# Nanobody variants against a Lactobacillales transcriptional regulatory protein

The target is a transcriptional regulatory protein from Lactobacillales.

Target sequence: AATNILIVEDDPMVQFIHRNYLEKIGTFDTIYSSETIADAKKLLASRSIQLVLLAIRLKDGNGIDFLTDLRRTKQTVDVILITAANEVNIVNDALHLGVIDYLIKPFTLERFEKSIQRYRTK

Starting nanobody, numbered sequentially along the chain: QLQLVESGGGLVQAGGSMRLSCAASGSISGYMMGWHRQAPGKQRELVAAISSRGAEYDDSVKGRFTISRDNTKNTVYLQMNSLKVEDTAVYYCARLGERIIYDWVYWGQGTQVTVSS

The two are predicted to dock like this:
Amino acid sequence: AATNILIVEDDPMVQFIHRNYLEKIGTFDTIYSSETIADAKKLLASRSIQLVLLAIRLKDGNGIDFLTDLRRTKQTVDVILITAANEVNIVNDALHLGVIDYLIKPFTLERFEKSIQRYRTK
Amino acid sequence: QLQLVESGGGLVQAGGSMRLSCAASGSISGYMMGWHRQAPGKQRELVAAISSRGAEYDDSVKGRFTISRDNTKNTVYLQMNSLKVEDTAVYYCARLGERIIYDWVYWGQGTQVTVSS
């Protein structure tokens, strides 16, 4: 089955690095990218997306608020949060929103692969 | 152990152009390569990166800098146009690691670029 993934990350260099590792892991059909919550919402509405890698801090808002809005509107897309160490308390408060995993930067490729595997074996 | 050697730096007037080269002692095919710079008193920052799938740039250089590679020569280039005094820095070539995300593992010694007004 097709697996399309969306990277939501406001730094295009970080997006490019994430894309590099996702491509090395392999098995994704299309990797979409968005620098803003607004563009992420447009992509989710217009494209088939099964997994979102979601940063907490974004140009136009907070990633946790975005996730909250998705769940309030009954969007059940799978989400992996990518967070900095100083944001861990925010992530813990948001775990009830139904995420597959959360990754604390910096993390190993092995840890990244394990998060993807959680999605595949849910 | 991969070795990276930068060349092509020097003095250039604002508005001018310069091309940096990074010669690798081994294959760079299949790896992400990046140009970083460190201005006096500032932290090193990634300004351009290239992989087998394309290139990406920091906003401060987008439209002015172009990263490219020649896999048959194991060489990475940085074409810098419309140079500004703010581009003055030591420029480093590096290869992205595959074990720790965001970890650049092999580094050159750097080449100085000085942009005069």

Every structure and every change in binding described here comes from computation, not measurement.

## The CDR loops along target residues 12 to 24 and 107 to 109

The first candidate, S51N+G97S, is expected to hurt badly. In the starting binder, S51 of CDR2 grazes target F16 and N20, while the backbone of G97 in CDR3 hydrogen-bonds to target Y21. Both swaps add bulk, but the candidate cannot be placed reliably, so contacts offer no explanation. The starting design remains the current lead.

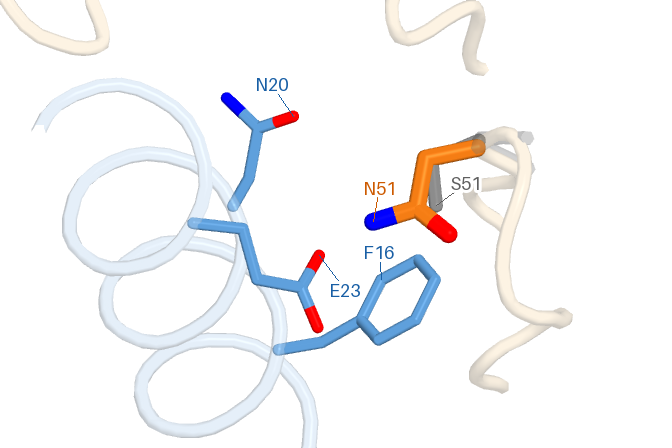
S51N laid onto the earlier pose, with the old side chain gray, the new one orange, and target F16, N20 and E23 blue. These views use one predicted model apiece and draw its polar contacts as dashes; the text goes by what most predictions agree on, which may be fewer bonds.

G97K+I101D is also expected to hurt severely. Besides the bond from binder G97 to target Y21, the current lead has I101 resting against target Y21, F107 and L109, with a backbone-to-backbone hydrogen bond to F107. No dependable pose emerges. Burying charge in this hydrophobic patch is probably costly, though either swap could be responsible.

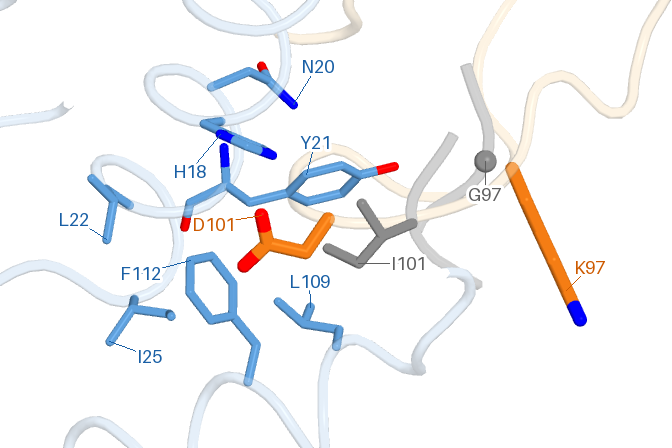
G97K+I101D laid onto the earlier pose, near target H18, Y21, L109 and F112.

A55H+D103E is expected to help, and becomes the current lead. Binder position 55 only brushes target F16 as either alanine or histidine, and neither acid at binder position 103 holds a steady contact. The contacts do not explain the gain or show which swap supplies it.

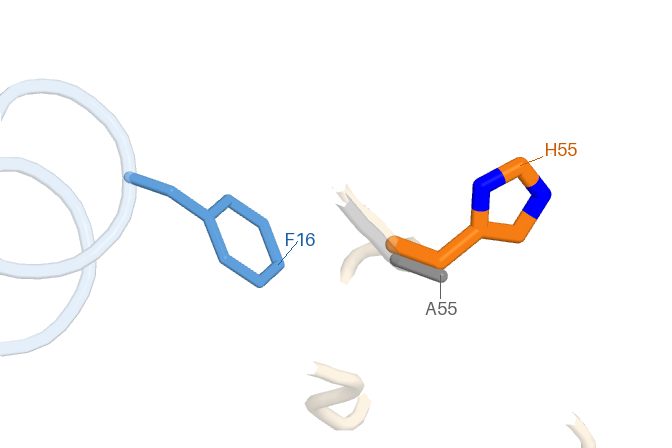
A55H beside target F16.

With G30S+M32I, the change is expected to hurt. In CDR1, S30 loses the backbone hydrogen bond that glycine makes to target K24. Binder M32 lies across target F16, I17 and N20, whereas I32 keeps only N20, perhaps because it is shorter and branches near the backbone. The salt bridge from binder E98 to target K24 also goes. New contacts from binder S51 to target N20 and binder I101 to target T108 do not compensate.

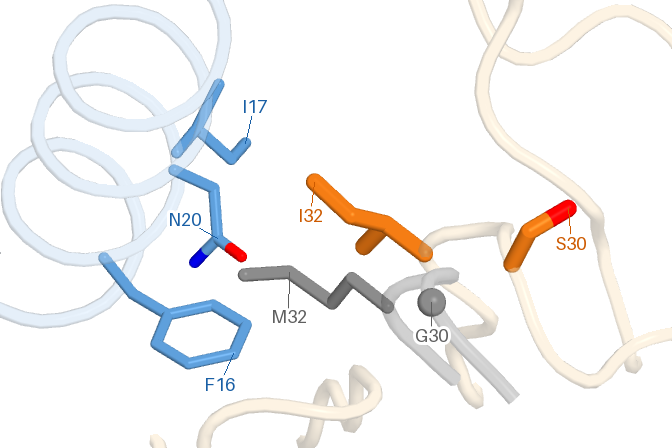
G30S+M32I with target F16, I17 and N20.

S51Q+E56V is expected to make little difference, and is set aside. Binder Q51 leans on target F16 and reaches target E23 with a hydrogen bond that serine lacks. Binder V56 covers target P12, M13 and F16 just as glutamate does, suggesting that this contact relies more on carbon atoms than on charge. The swaps could also offset each other.

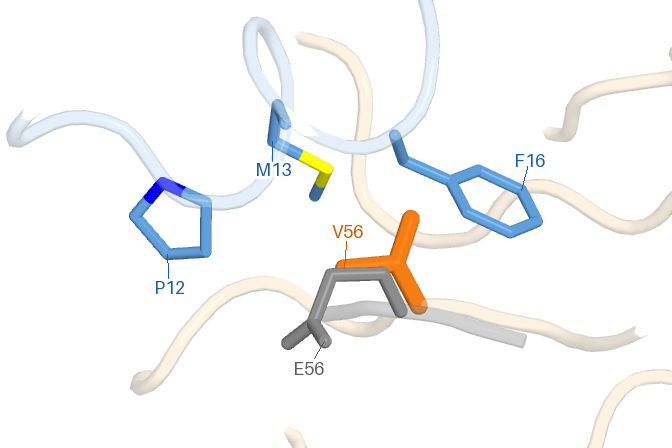
E56V against target P12, M13 and F16.

## CDR3 and the target loop around F107

The pair I50V+I101K is expected to hurt a great deal. In the current lead, I50 merely skims target F16, while I101 sits against target Y21 and F107. The candidate has no trustworthy placement. A charged lysine among aromatic rings is the likelier cause, although it is not tested alone.

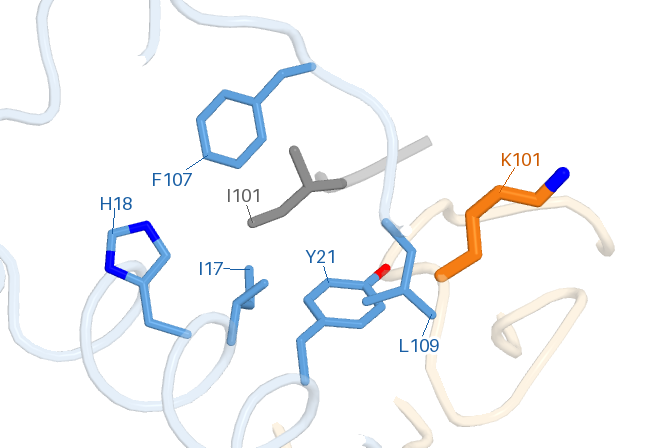
I101K laid onto the earlier pose, among target I17, H18, Y21, F107 and L109.

R99D+I100Y is expected to hurt sharply. Binder Y100 gains packing against target F107 and T108, which isoleucine only grazes, but binder D99 loses the backbone pairing with target L109. The bond from binder G97 to target Y21 and the salt bridge from binder E98 to target K24 vanish too. Despite some new contacts elsewhere, the pattern suggests that CDR3 shifts out of its seat.

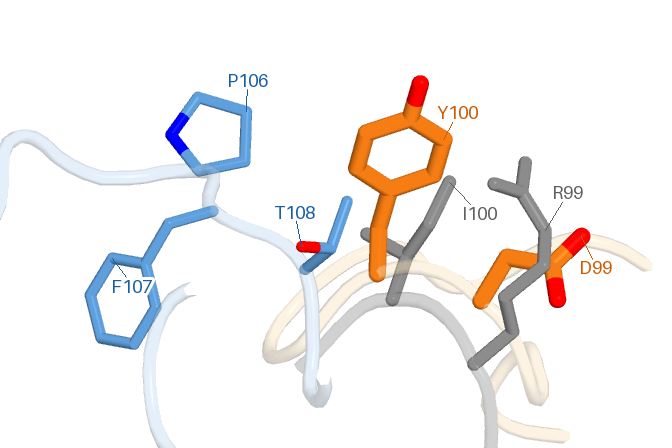
R99D+I100Y beside target P106, F107 and T108.

## CDR1 and CDR2 around target F16 and N20

M32L+V105D is expected to help, and both swaps join the current lead. Binder L32 keeps methionine's contacts with target F16, I17 and N20, and binder position 105 has no lasting contact before or after. Leucine may fill the same space with less flexibility to lose on binding, but unchanged contacts cannot assign the credit.

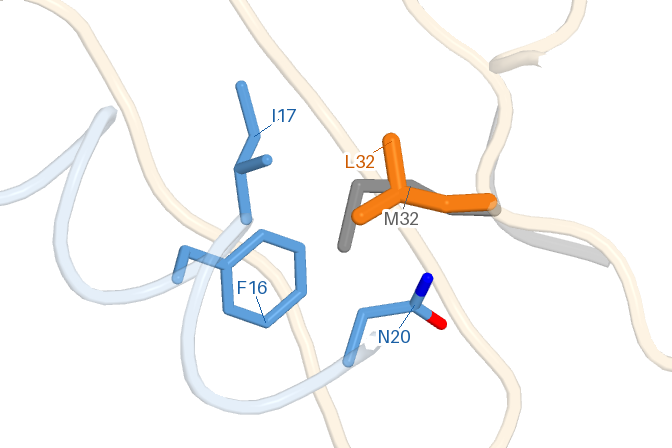
M32L against target F16, I17 and N20.

S51N+H55T is expected neither to help nor to hurt. Binder S51 now rests on target F16, and asparagine keeps that contact while adding a hydrogen bond to target N20. Binder T55, like histidine, stays at the edge of target F16. The extra bond brings no net gain in this pairing, so the current lead stands.

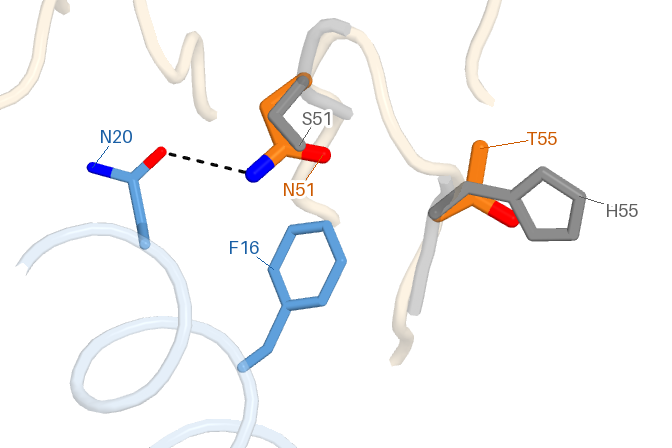
S51N+H55T with target F16 and N20.

For S51N+H55G, binding is again expected to stay about level, and neither swap is kept. Binder N51 makes the same bond to target N20, and binder G55 remains marginal to target F16. Binder R53 also comes close to the like-charged target R19. At least alongside N51, the binder seems to tolerate losing its side chain at 55.

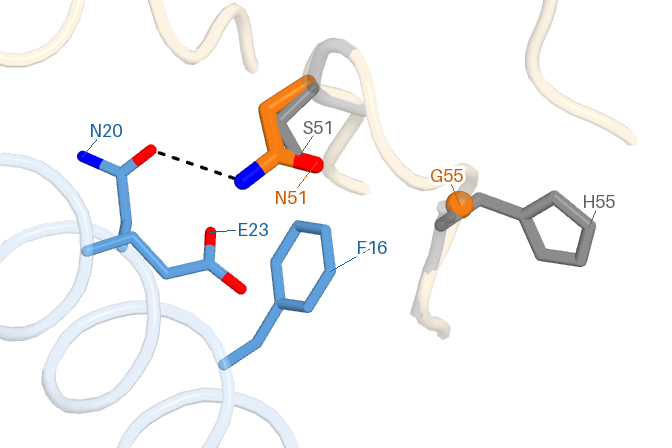
S51N+H55G with target F16, N20 and E23.

## The patch around target Y21 and the neighboring helix face

I50Y+I101V is expected to leave binding much as it is, and the current lead stays. Binder position 50 hardly engages target F16 with either side chain. Binder V101 retains target Y21, F107 and L109 and the backbone bond to F107, but no longer reaches F112. The smaller aliphatic residue appears tolerable in this combination.

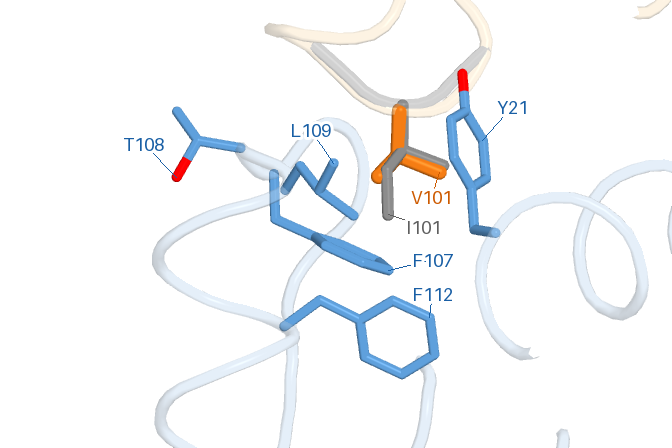
I101V among target Y21, F107, T108, L109 and F112.

G97Y+I101F is expected to hurt heavily. The current lead has G97 bonded to target Y21 and I101 fitted among target Y21, F107, L109 and F112. With aromatic rings at both positions, no reliable pose is found. Crowding is a plausible reason, since a hydrophobic side chain still has to fit the available space.

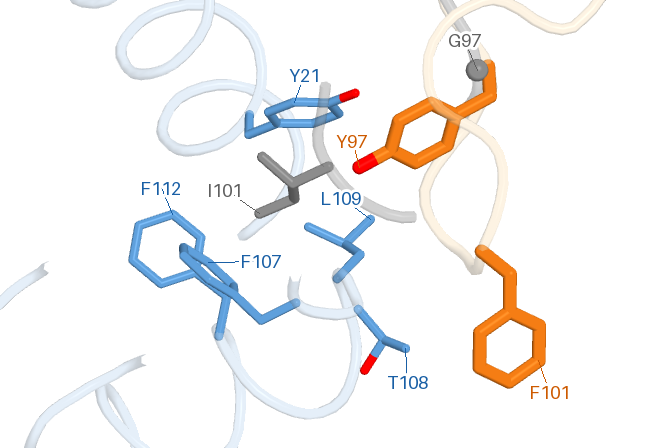
G97Y+I101F laid onto the earlier pose, near target Y21, F107, L109 and F112.

S51N+G97S, now made on the current lead, is expected to help and is carried forward. Binder N51 stays on target F16 and adds the hydrogen bond to target N20, while binder S97 preserves the backbone bond to target Y21. The same pair fares very poorly on the starting design, so its effect depends on the background, which now includes M32L, A55H, D103E and V105D. The contacts do not reveal why.

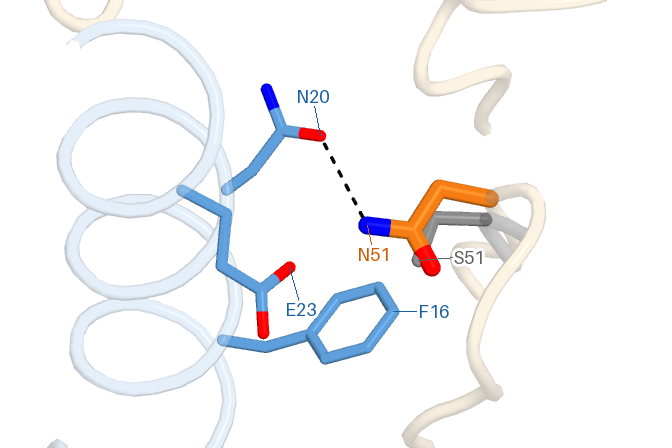
S51N beside target F16, N20 and E23.

I101R+Y102F is expected to hurt greatly. Binder I101 is by now surrounded by target Y21, F107, T108, L109 and F112. Binder Y102 lies against target I17, H18, K105 and F107, and hydrogen-bonds to H18. The candidate cannot be positioned with confidence. Arginine brings charge into a largely nonpolar site and phenylalanine removes the hydroxyl that probably makes that bond, so both may contribute.

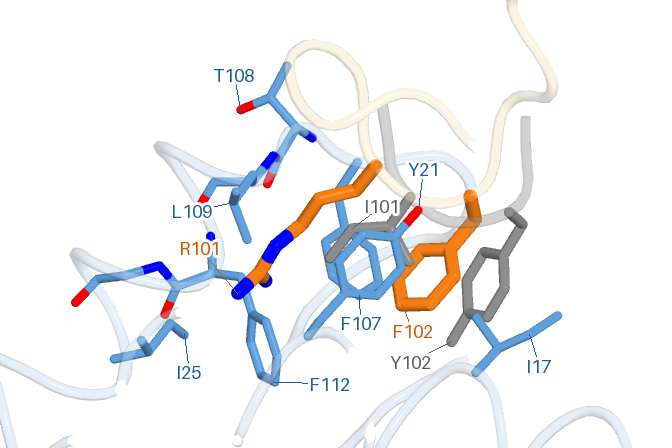
I101R+Y102F laid onto the earlier pose, near target I17, Y21, F107, L109 and F112.

The swaps N51F+L96Y are expected to hurt by a wide margin. Binder F51 touches target F16 and N20 but gives up the hydrogen bond, while binder Y96 keeps leucine's contacts with target I17 and Y21. Elsewhere, binder R53 loses its packing and salt bridge with target E23, and binder E98 stops packing against target K24. The larger rings may push these neighbors away from the helix.

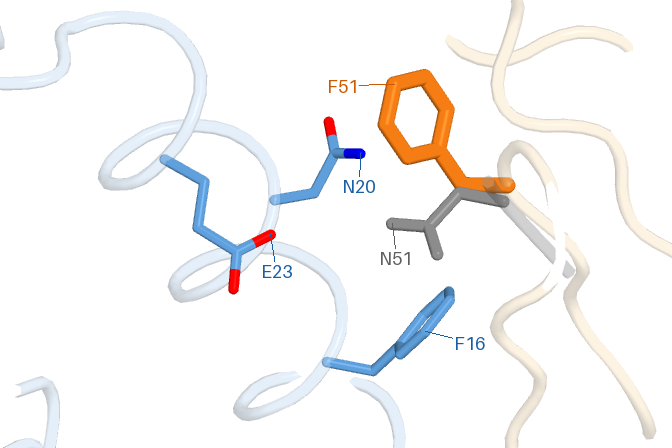
N51F with target F16, N20 and E23.

H55N+I101R is expected to hurt strongly. Binder position 55 still only skims target F16, but binder R101 holds none of isoleucine's contacts. The losses spread along CDR3: L96 leaves target I17, R99 loses its backbone bond to target L109, and Y102 leaves target K105. This suggests that binder I101 seats the surrounding loop as well as itself.

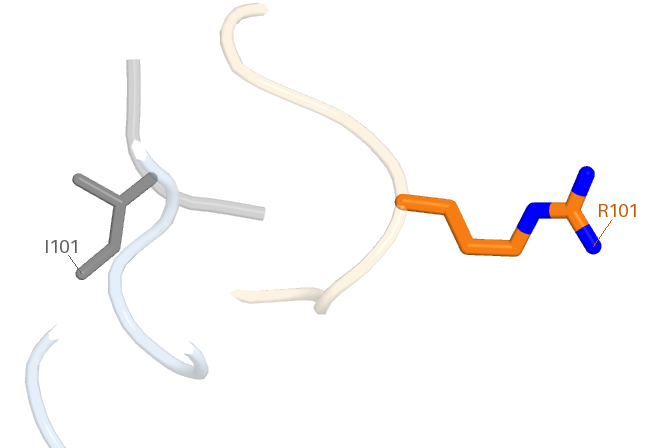
I101R, with the old binder laid onto the new pose and no target residue near enough to draw.

Y57L+I101V is expected to hurt. Binder L57 gains packing against target P12, M13 and F16, where tyrosine only grazes M13, but binder V101 falls short of target T108 and F112. Binder L32 also loses target I17, binder N51 its bond to target N20, and binder E56 its contact with target P12. Since valine is tolerated alongside I50Y, a disturbance from L57 may account for part of the decline.

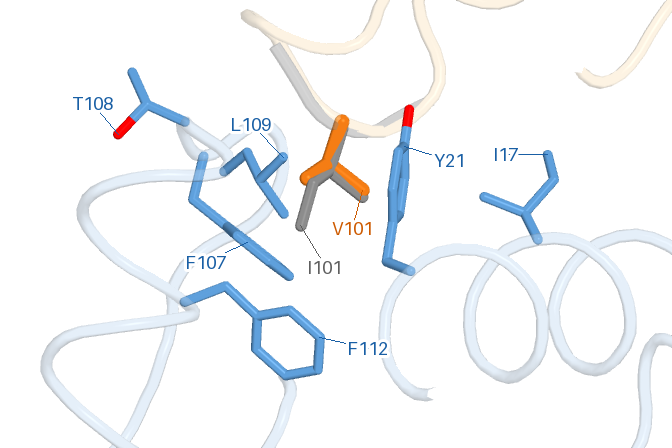
I101V with target I17, Y21, F107, T108, L109 and F112.

## Around target I17 and the rim of the interface

L32I+H55A is expected to hurt badly. Binder I32 still meets target F16, I17 and N20, and binder A55 brushes target F16 as histidine does, so the contacts leave the drop unexplained. Both candidates carrying I32 fare poorly, which hints that branching near the backbone is unwelcome there, but neither isolates that swap.

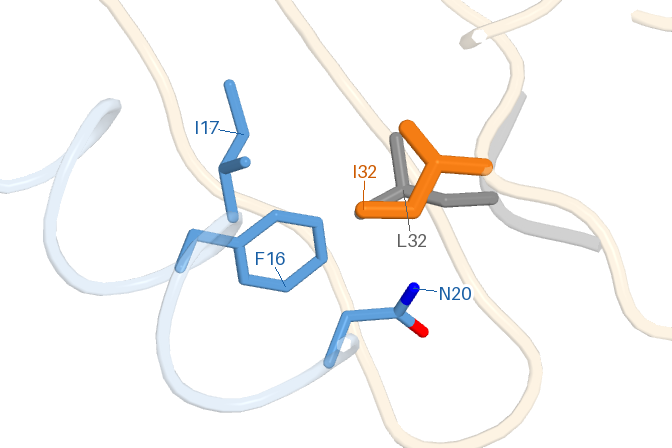
L32I against target F16, I17 and N20.

I100V+W104R is expected to hurt severely. In the current lead, I100 lightly touches target Y21, P106, F107 and T108, and W104 just reaches target I17. The candidate yields no convincing pose, which such faint contacts hardly explain. One possibility is that these residues, particularly the bulky tryptophan, support the shape of CDR3.

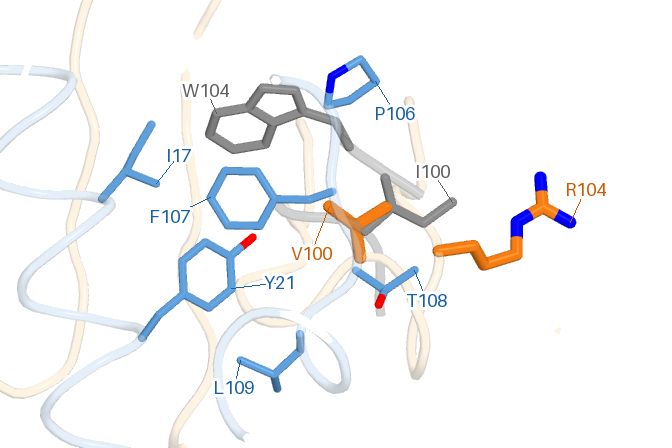
I100V+W104R laid onto the earlier pose, near target I17, Y21, P106, F107, T108 and L109.

## The whole interface

The best design carries M32L+S51N+A55H+G97S+D103E+V105D. It has a confidently modelled interface and is predicted to bind far better than the start.

Final sequence: QLQLVESGGGLVQAGGSMRLSCAASGSISGYLMGWHRQAPGKQRELVAAINSRGHEYDDSVKGRFTISRDNTKNTVYLQMNSLKVEDTAVYYCARLSERIIYEWDYWGQGTQVTVSS

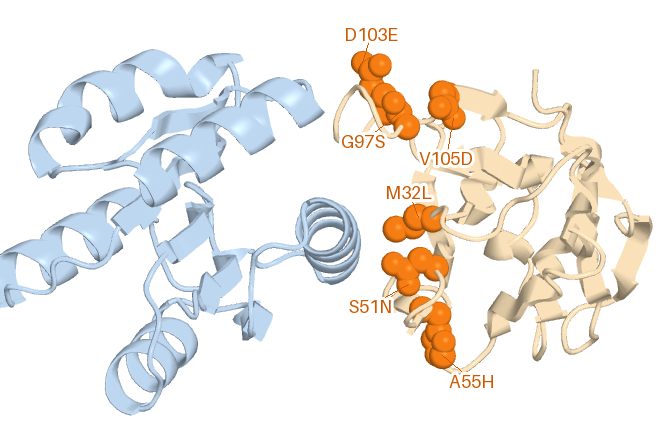
The final complex, with the target pale blue, the binder pale orange, and side chains that differ from the start as orange spheres.

The predictions favor a binder that covers the target helix from P12 to K24 and pairs its CDR3 backbone with target F107 and L109. At the center, binder position 101 suits a medium aliphatic side chain, with isoleucine reaching more of the patch around target Y21 and F112 than valine does. Around it, binder L96 covers target I17 and Y21, binder Y102 hydrogen-bonds to target H18, and binder R99 supplies the backbone bond to target L109. Binder position 97 is best kept small, as glycine or, in a suitable background, serine.

Along the helix, the favored binder has leucine at 32 over target F16, I17 and N20, and a modest polar residue such as asparagine at 51. Binder L46, A49 and E56 cover the end around target M13 and F16, where valine also appears acceptable at 56. At the other end, binder R53 and E98 form salt bridges with target E23 and K24, and the backbone of binder G30 also bonds to target K24.

The predictions disfavor candidates with charge at binder position 101, bulk at 97, isoleucine at 32, or aromatic rings at both 51 and 96, as well as the CDR3 pairs R99D+I100Y and I100V+W104R. Added contacts tend not to pay when existing hydrogen bonds and salt bridges are lost with them. All these preferences come from paired swaps, and they can shift with the rest of the binder.